Scientist: The target is a phage tail assembly protein from Phyllobacteriaceae, possibly just one domain of it: MAEIVVPLSRQYEAHGEVFKSVTVREPGWEDYLALGEPYEIQRAGGQEVVIENTATIAAYVKRCIVTPGTEKLGELGVLDSRKVRDTVIDFFRHSSPPAVS

The starting binder is a nanobody: QVQLQESGGGLVQPGGSLRLSCAASGFTDNRSDQSWVRQAPGEGREWVSVISSYEFFTYYVDSVKGRFTIARDNVKNTLYLLMDSLKSDDTAVYYCAKLVYISNGLYILYWGQGTQVTVSS

Predicted complex (target, then binder):
């Protein structure tokens, strides 16, 4: 079960705690059963196009925050929020086998 | 226009080392994950390693952890896979791949042509 420490662009303070990073965990089977695939891959003209489901991704992100508690993340700026989101979905972008010919 | 070209494969004895390179040309994006994928004879493709656009995320399939290292040179637009302690099970065609952001929720996954790695005594 992998965890990734996401370094933030600056220090935050929320609810009496100071933090400079967010730790996220790899989604597990319970998460996958509840939410399904956060994206689909379509083949068009010899290319693979990846299409994200933003609502599903948001749900994964909320479940996969390890530290600090999710209640403390309301102050994250857009740049840092994007880093956290992208890190969680990176577990999915390369976890499936490449498309079979 | 865009192209990924692998090099550095070859024949090596068990325990040996190789460095694979993947030269990228024609890309102008700044938000892409890059990866190495391998395919052994008669088998499906396997993700070997990934490095995210933020570089603090790296992934390795369990069978190569501690032996392989993914690295990126943004000046040369080249992705590397440093392979140490090679085993016969590592024999495969190795492809580089680049997941390129296009627009809101859309990415394209580009592939190289592949380079053969053969580990044989």
């Amino acid at each position: 079960m992998a965890e990734i420490v996401v370094p933030l662009s600056r220090q935050y303070e929320a609810h009496g705690e100071v933090f400079k990073s967010v730790t996220v965990r790899e989604p597990g089977w319970e998460d996958y059963l509840a939410l399904g695939e956060p994206y689909e891959i379509q083949r068009a003209g010899g290319q693979e196009v990846v299409i994200e489901n933003t609502a599903t991704i948001a749900a994964y992100v909320k479940r996969c925050i390890v530290t600090p508690g999710t209640e403390k993340l309301g102050e994250l700026g857009v740049l840092d929020s994007r880093k956290v989101r992208d890190t969680v979905i990176d577990f999915f972008r390369h976890s499936s086998p490449p498309a079979v010919s | 226009q865009v192209q990924l070209q692998e090099s550095g494969g070859g024949l090596v004895q068990p325990g040996g080392s190789l460095r694979l390179s993947c030269a990228a040309s024609g890309f102008t994006d700044n938000r892409s994950d890059q990866s190495w994928v391998r395919q052994a004879p008669g088998e499906g493709r396997e993700w070997v390693s990934v490095i995210s656009s933020y570089e603090f995320f790296t992934y390795y399939v369990d069978s190569v952890k501690g032996r392989f290292t993914i690295a990126r040179d943004n000046v040369k637009n080249t992705l590397y896979l440093l392979m140490d302690s090679l085993k016969s099970d590592d024999t495969a065609v190795y492809y580089c791949a680049k997941l390129v952001y296009i627009s809101n929720g859309l990415y394209i996954l580009y592939w190289g042509q592949g380079t053969q790695v053969t580990v044989s005594s």

How does it sit on the target?

Colleague: It has no reliable placement, so no contacts can be assigned. All the complexes here are modeled, and the binding outcomes are predictions drawn from them rather than measurements. Residues are numbered sequentially along each chain, not by an antibody scheme.

Scientist: What happens with Tyr54→Arg + Phe57→Leu in the binder's CDR2 loop, together with Leu106→Trp + Leu109→His in CDR3?

Colleague: That variant is predicted to bind worse. Neither it nor the starting design settles into a clear position, so contacts cannot explain the result. The starting design remains the current lead.

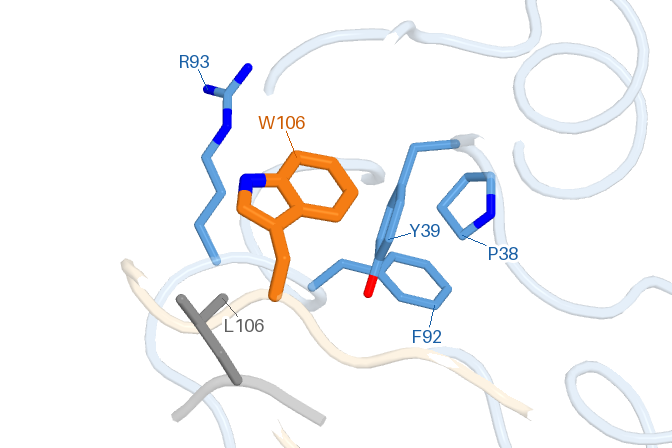
Leu106→Trp near target Pro38, Tyr39, Phe92 and Arg93, with the old binder laid onto the new pose, the old side chain gray, the new one orange and target residues blue. These views use one predicted model apiece and draw its polar contacts as dashes; the text goes by what most predictions agree on, which may be fewer bonds.

Scientist: And Leu106→Thr alone?

Colleague: It is predicted to bind better and becomes the current lead. The binder now has a defined pose, with Thr106 just grazing a target strand at Val49, Val50 and Ile51. Threonine is smaller than leucine and favors extended backbones, so it may help CDR3 lie along that strand.

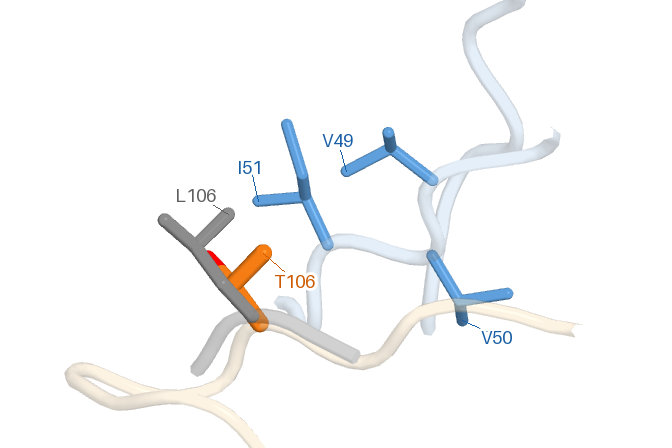
Leu106→Thr beside target Val49, Val50 and Ile51.

Scientist: With Thr106 in place, what about Leu99→Glu in CDR3?

Colleague: The prediction is weaker binding. Leu99 rests against target Val50 and Arg93, whereas the glutamate variant cannot be placed reliably. Glutamate could in principle pair with the arginine, but putting a charge against valine probably costs more.

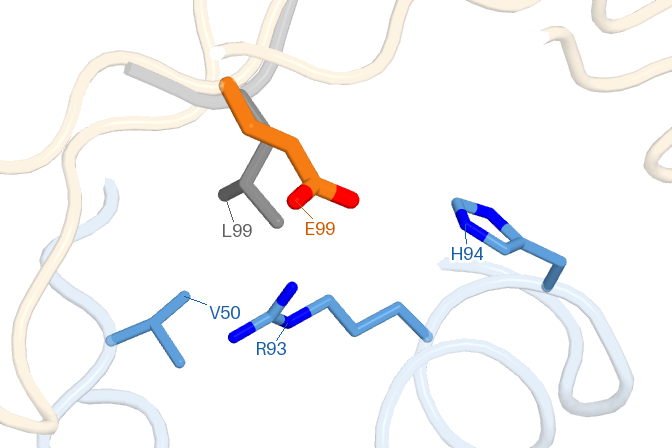
Leu99→Glu, laid onto the earlier pose, near target Val50, Arg93 and His94.

Scientist: How does Tyr54→Val fare in CDR2?

Colleague: It is predicted to bind worse. Tyr54 lies against target Lys83 and Asp86, on a helix, and hydrogen-bonds to Asp86. With valine the pose becomes uncertain, perhaps because this short side chain gives up those contacts with nothing to compensate.

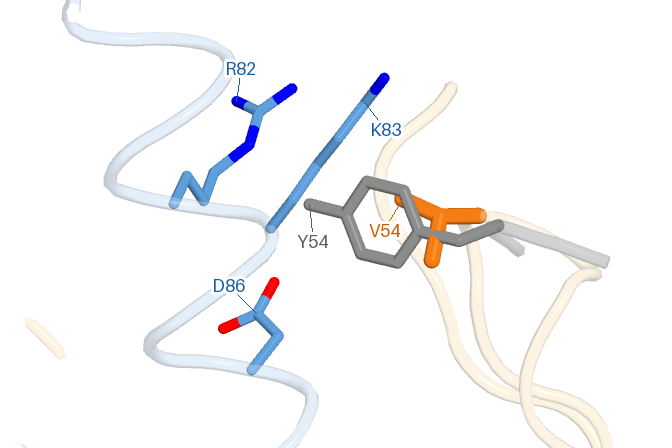
Tyr54→Val with target Arg82, Lys83 and Asp86.

Scientist: And Phe57→Ile, in the same loop?

Colleague: Binding is predicted to be weaker. The phenylalanine ring contacts target Ile4, Asp90, Phe91 and His94, and with isoleucine no dependable pose emerges. In this version of the loop, hydrophobic character alone is apparently not enough.

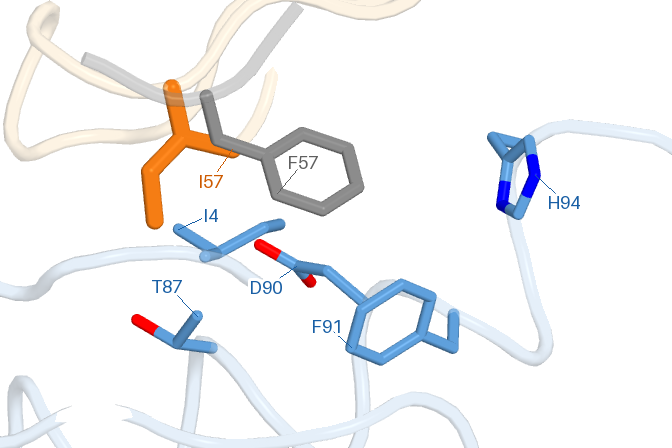
Phe57→Ile among target Ile4, Asp90, Phe91 and His94.

Scientist: What about Phe57→Tyr?

Colleague: It is predicted to bind about as well, and the current lead stays. Tyr57 keeps only the contact with target Ile4, and binder Arg45 leaves target Val100. Retaining a ring may preserve the loop's fit, while the lost contacts seem dispensable.

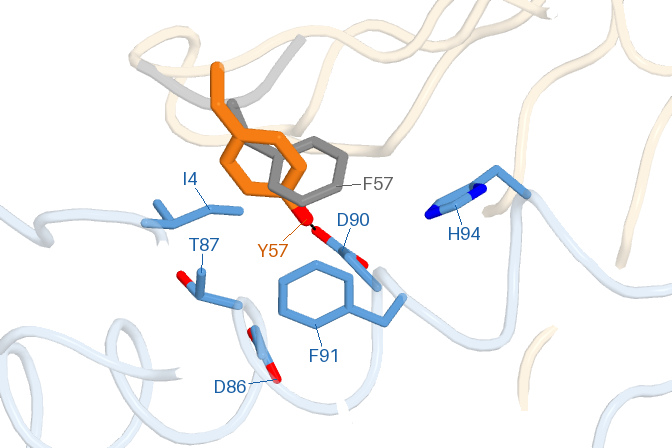
Phe57→Tyr with target Ile4, Asp90, Phe91 and His94.

Scientist: What comes of Tyr54→Leu + Glu55→Ser + Phe57→Val + Gly105→Asn?

Colleague: This combination is predicted to bind more tightly and becomes the current lead. In CDR2, Leu54 gives up tyrosine's hydrogen bond and lies against target Leu79 and Lys83. Position 55 has no consistent partner before or after, and Val57 loses the ring's contacts.

In CDR3, Asn105 keeps glycine's main-chain hydrogen bond with target Glu52, adding packing and a further bond to that residue's backbone. Binder Tyr101 gains a hydrogen bond to Glu52 as binder Tyr107 loses its own, and binder Thr58 bonds to target Asp90. The gains may outweigh the losses, but no single substitution can take the credit.

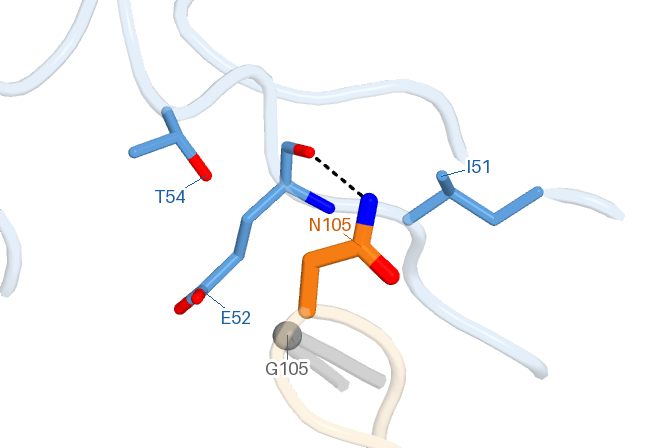
Gly105→Asn beside target Ile51, Glu52 and Thr54.

Scientist: On that background, what does Ser52→Arg do in CDR2?

Colleague: It is predicted to bind far better, making it the current lead. Serine has no lasting contact, while arginine reaches the helix, rests on target Asp86 and forms salt bridges with Asp86 and Asp90. These acids lie about a helical turn apart, a good arrangement for a long, positive side chain, and the attraction presumably outweighs repulsion from nearby target Arg93.

The pose also shifts. Binder Val37 meets target Pro97, binder Val50 meets target Arg93, and binder Arg45 gains a backbone hydrogen bond to target Ser96. Binder Arg31 moves away from the like charges of target Arg82 and Arg85, though binder Asp33 loses its salt bridge to Arg93.

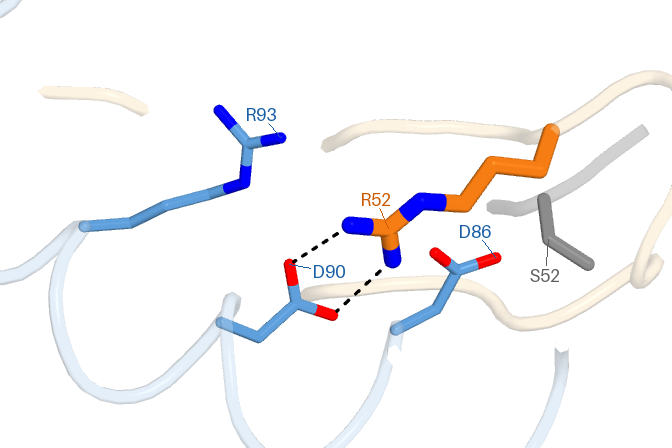
Ser52→Arg with target Asp86, Asp90 and Arg93.

Scientist: How does Arg52→Asn compare?

Colleague: That variant is predicted to bind far more weakly. Asparagine hydrogen-bonds to target Asp86, but the salt bridges vanish and binder Arg31 again approaches target Arg82. A short, neutral side chain seems a poor replacement for arginine's reach and charge.

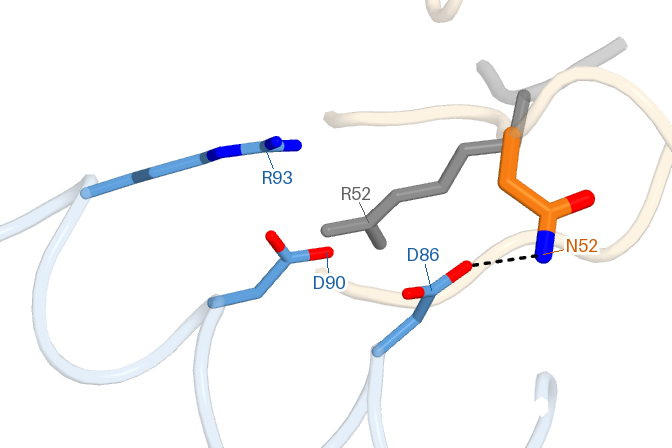
Arg52→Asn with target Asp86, Asp90 and Arg93.

Scientist: And Tyr101→Arg in CDR3?

Colleague: Predicted binding is worse. Tyr101 both touches and hydrogen-bonds to target Glu52, while arginine finds no stable partner. An opposite charge nearby is apparently insufficient without the geometry to make a pair.

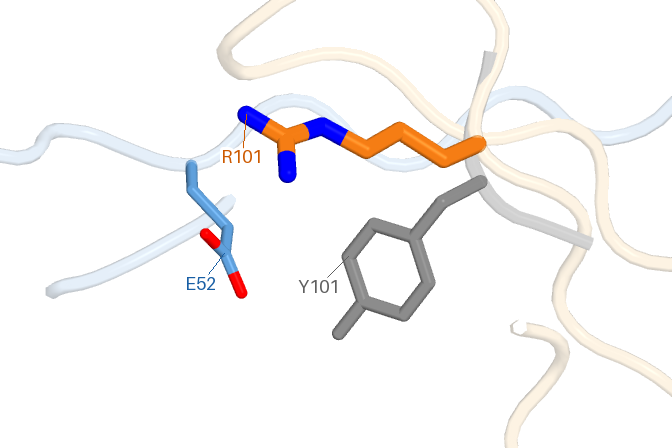
Tyr101→Arg near target Glu52.

Scientist: What about Arg52→Glu + Phe56→Trp + Tyr59→Gln + Tyr107→Leu?

Colleague: The variant is predicted to bind worse. The pose shifts, and binder Glu52 puts a negative charge against target Asp86 where there was a salt bridge. Also in CDR2, Trp56 loses phenylalanine's contact with target Leu79. Gln59 exchanges tyrosine's packing against target Asp90 and Arg93 for Ile4, Asp90 and Phe91, plus a hydrogen bond to the Thr87 backbone. In CDR3, Leu107 keeps tyrosine's contacts with target Val50 and Glu52. The charge reversal is a plausible cause, but it is not isolated here.

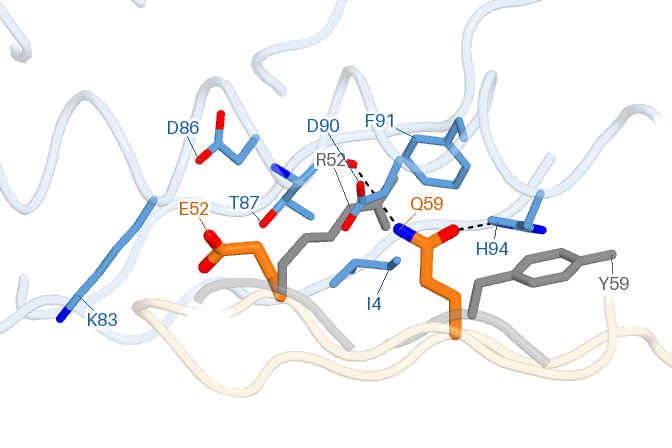
Arg52→Glu + Tyr59→Gln near target Ile4, Asp86, Thr87, Asp90 and Phe91, with the old binder laid onto the new pose.

Scientist: What does Arg52→Tyr give?

Colleague: Much weaker predicted binding. Tyrosine reaches target Asp86 and hydrogen-bonds to Asp90, but cannot form salt bridges. Binder Val37 and Val50 also lose their packing, which suggests that the rigid ring disturbs the wider fit.

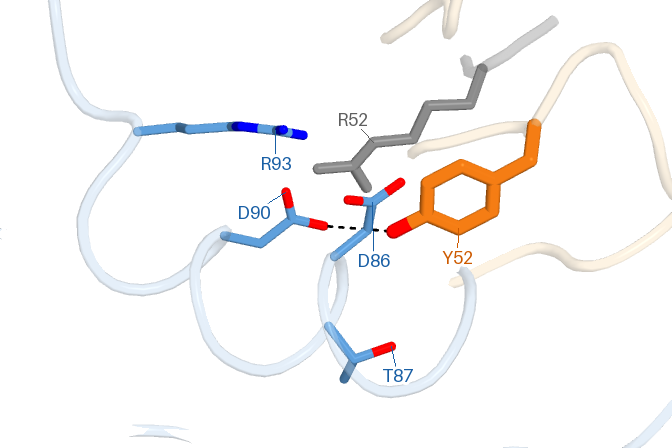
Arg52→Tyr with target Asp86, Thr87, Asp90 and Arg93.

Scientist: And Tyr107→Pro in CDR3?

Colleague: It is predicted to bind far worse. Tyr107 pairs its backbone with that of target Val50 and lies against target Val50 and Glu52. With proline, the binder has no trustworthy placement. Proline lacks an amide hydrogen and constrains the chain, so it probably disrupts the strand pairing as well as removing the aromatic ring.

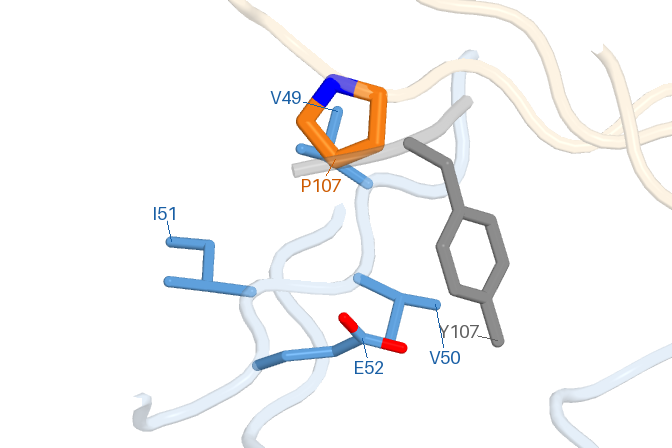
Tyr107→Pro, laid onto the earlier pose, beside target Val49, Val50, Ile51 and Glu52.

Scientist: What about Val50→Thr in the binder's CDR2?

Colleague: This one is predicted to bind much more weakly. Valine sits against target Arg93, whereas threonine only brushes His94. Binder Asp33 and Tyr101 pick up polar contacts with Arg93, but binder Val37 leaves target Pro97. Since threonine has nearly valine's shape, with a hydroxyl replacing a methyl, the position seems to favor a nonpolar surface.

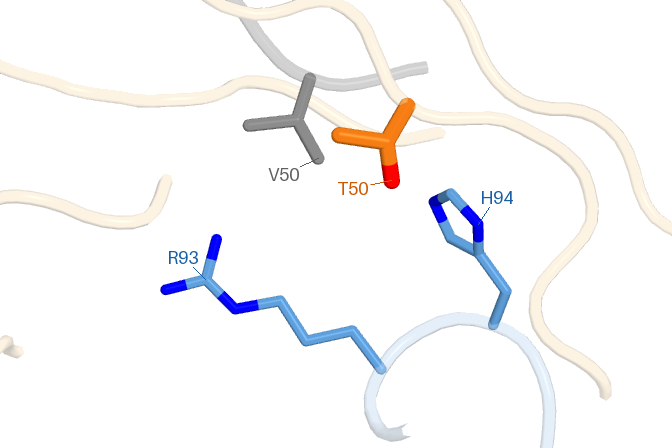
Binder Val50→Thr with target Arg93 and His94.

Scientist: How does Arg52→Leu fare?

Colleague: It is predicted to bind worse. Leucine contacts target Asp86, Thr87 and Asp90 without pairing with the acids. Binder Asp33 regains its salt bridge to target Arg93 but also nears the like-charged Asp86. Leucine's packing may explain why the setback is smaller than with asparagine or tyrosine.

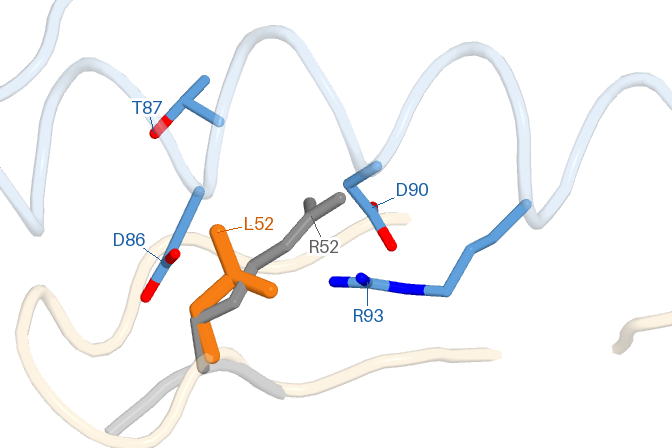
Arg52→Leu near target Asp86, Thr87, Asp90 and Arg93, with the old binder laid onto the new pose.

Scientist: And Asn105→Ile in CDR3?

Colleague: Weaker binding is predicted. The main-chain bond with target Glu52 survives, but asparagine's additional hydrogen bond and packing disappear. Isoleucine's side chain cannot hydrogen-bond, so this suggests that the amide contributes in the current lead.

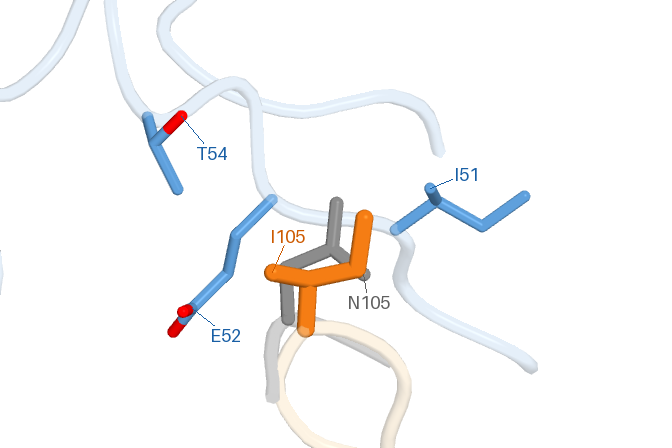
Asn105→Ile beside target Ile51, Glu52 and Thr54.

Scientist: What happens with Tyr107→Val?

Colleague: The variant is predicted to bind far more weakly. Valine keeps the backbone bond and packing with target Val50 but no longer reaches Glu52. Binder Leu109 and Trp111 also lose contact with target Pro98 and Val100, respectively. Side-chain reach seems to matter here alongside backbone pairing.

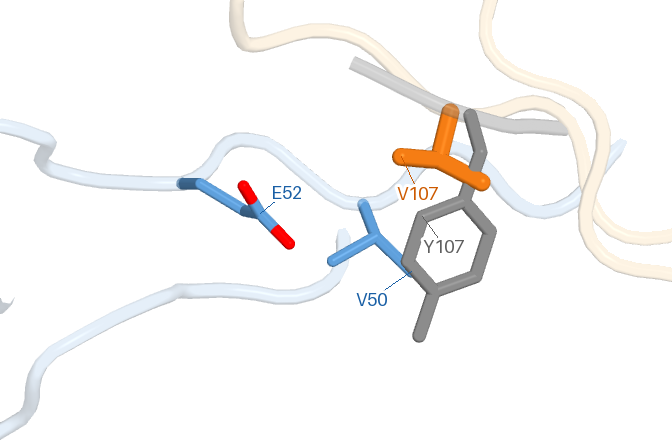
Tyr107→Val with target Val50 and Glu52.

Scientist: And Val57→Arg in CDR2?

Colleague: It is predicted to bind much worse. In the current lead's pose, Val57 nestles against target Lys83 and Asp86. Arginine instead touches Thr87 and forms no salt bridge, while binder Val37 and Arg45 lose contacts with the target's C-terminal loop. Its bulk may unsettle the fit against the helix.

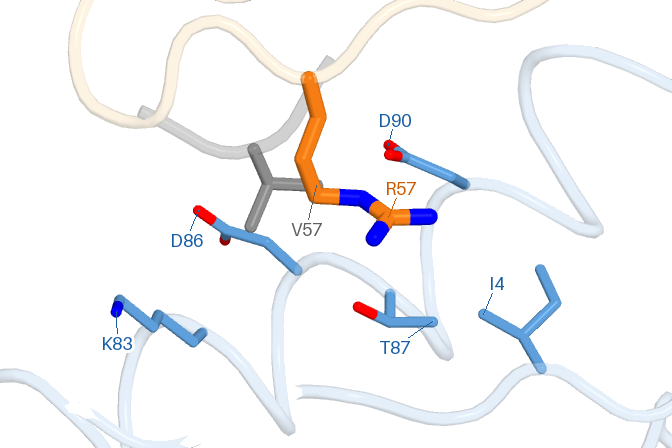
Val57→Arg with target Ile4, Lys83, Asp86, Thr87 and Asp90.

Scientist: Which design comes out best overall?

Colleague: The one carrying Ser52→Arg + Tyr54→Leu + Glu55→Ser + Phe57→Val + Gly105→Asn + Leu106→Thr. It is predicted to bind far better than the starting design, with moderate confidence in the modeled interface.

Its sequence is: QVQLQESGGGLVQPGGSLRLSCAASGFTDNRSDQSWVRQAPGEGREWVSVIRSLSFVTYYVDSVKGRFTIARDNVKNTLYLLMDSLKSDDTAVYYCAKLVYISNNTYILYWGQGTQVTVSS

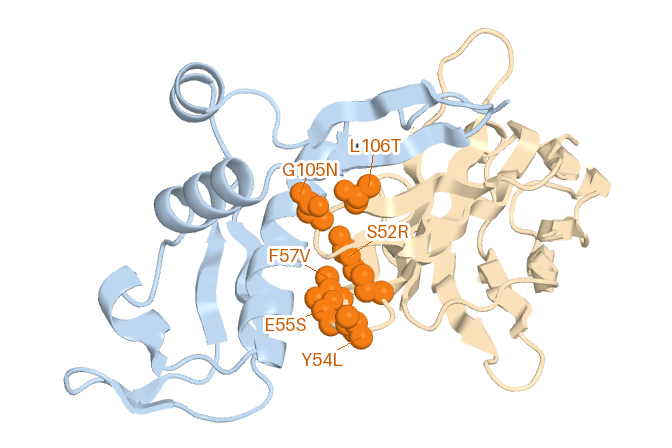
The whole final complex, with the target pale blue, the binder pale orange and side chains that differ from the start as orange spheres.

Scientist: So what does this target want from a binder?

Colleague: Against the target helix, the predictions favor arginine at binder position 52 to bridge Asp86 and Asp90, supported by compact, nonpolar valines at 50 and 57. Binder Leu54, Ser55, Phe56 and Tyr59 extend that surface from target Leu79 to Arg93.

Along the target strand, they favor backbone pairing through binder positions 105, 107 and 109, with threonine at 106. Target Glu52 is best served by a hydrogen-bonding Tyr101, the amide of Asn105 and a side chain at 107 long enough to reach it. Framework residues Val37, Arg45, Trp47 and Trp111 gather around target Pro97, though no substitution tests them.

The predictions argue against giving up the positive charge at binder position 52, putting glutamate at 99 or threonine at 50, and placing proline or a short side chain at 107. They also discourage adding arginine merely because an acid is near, as at 57 and 101, where no salt bridge forms.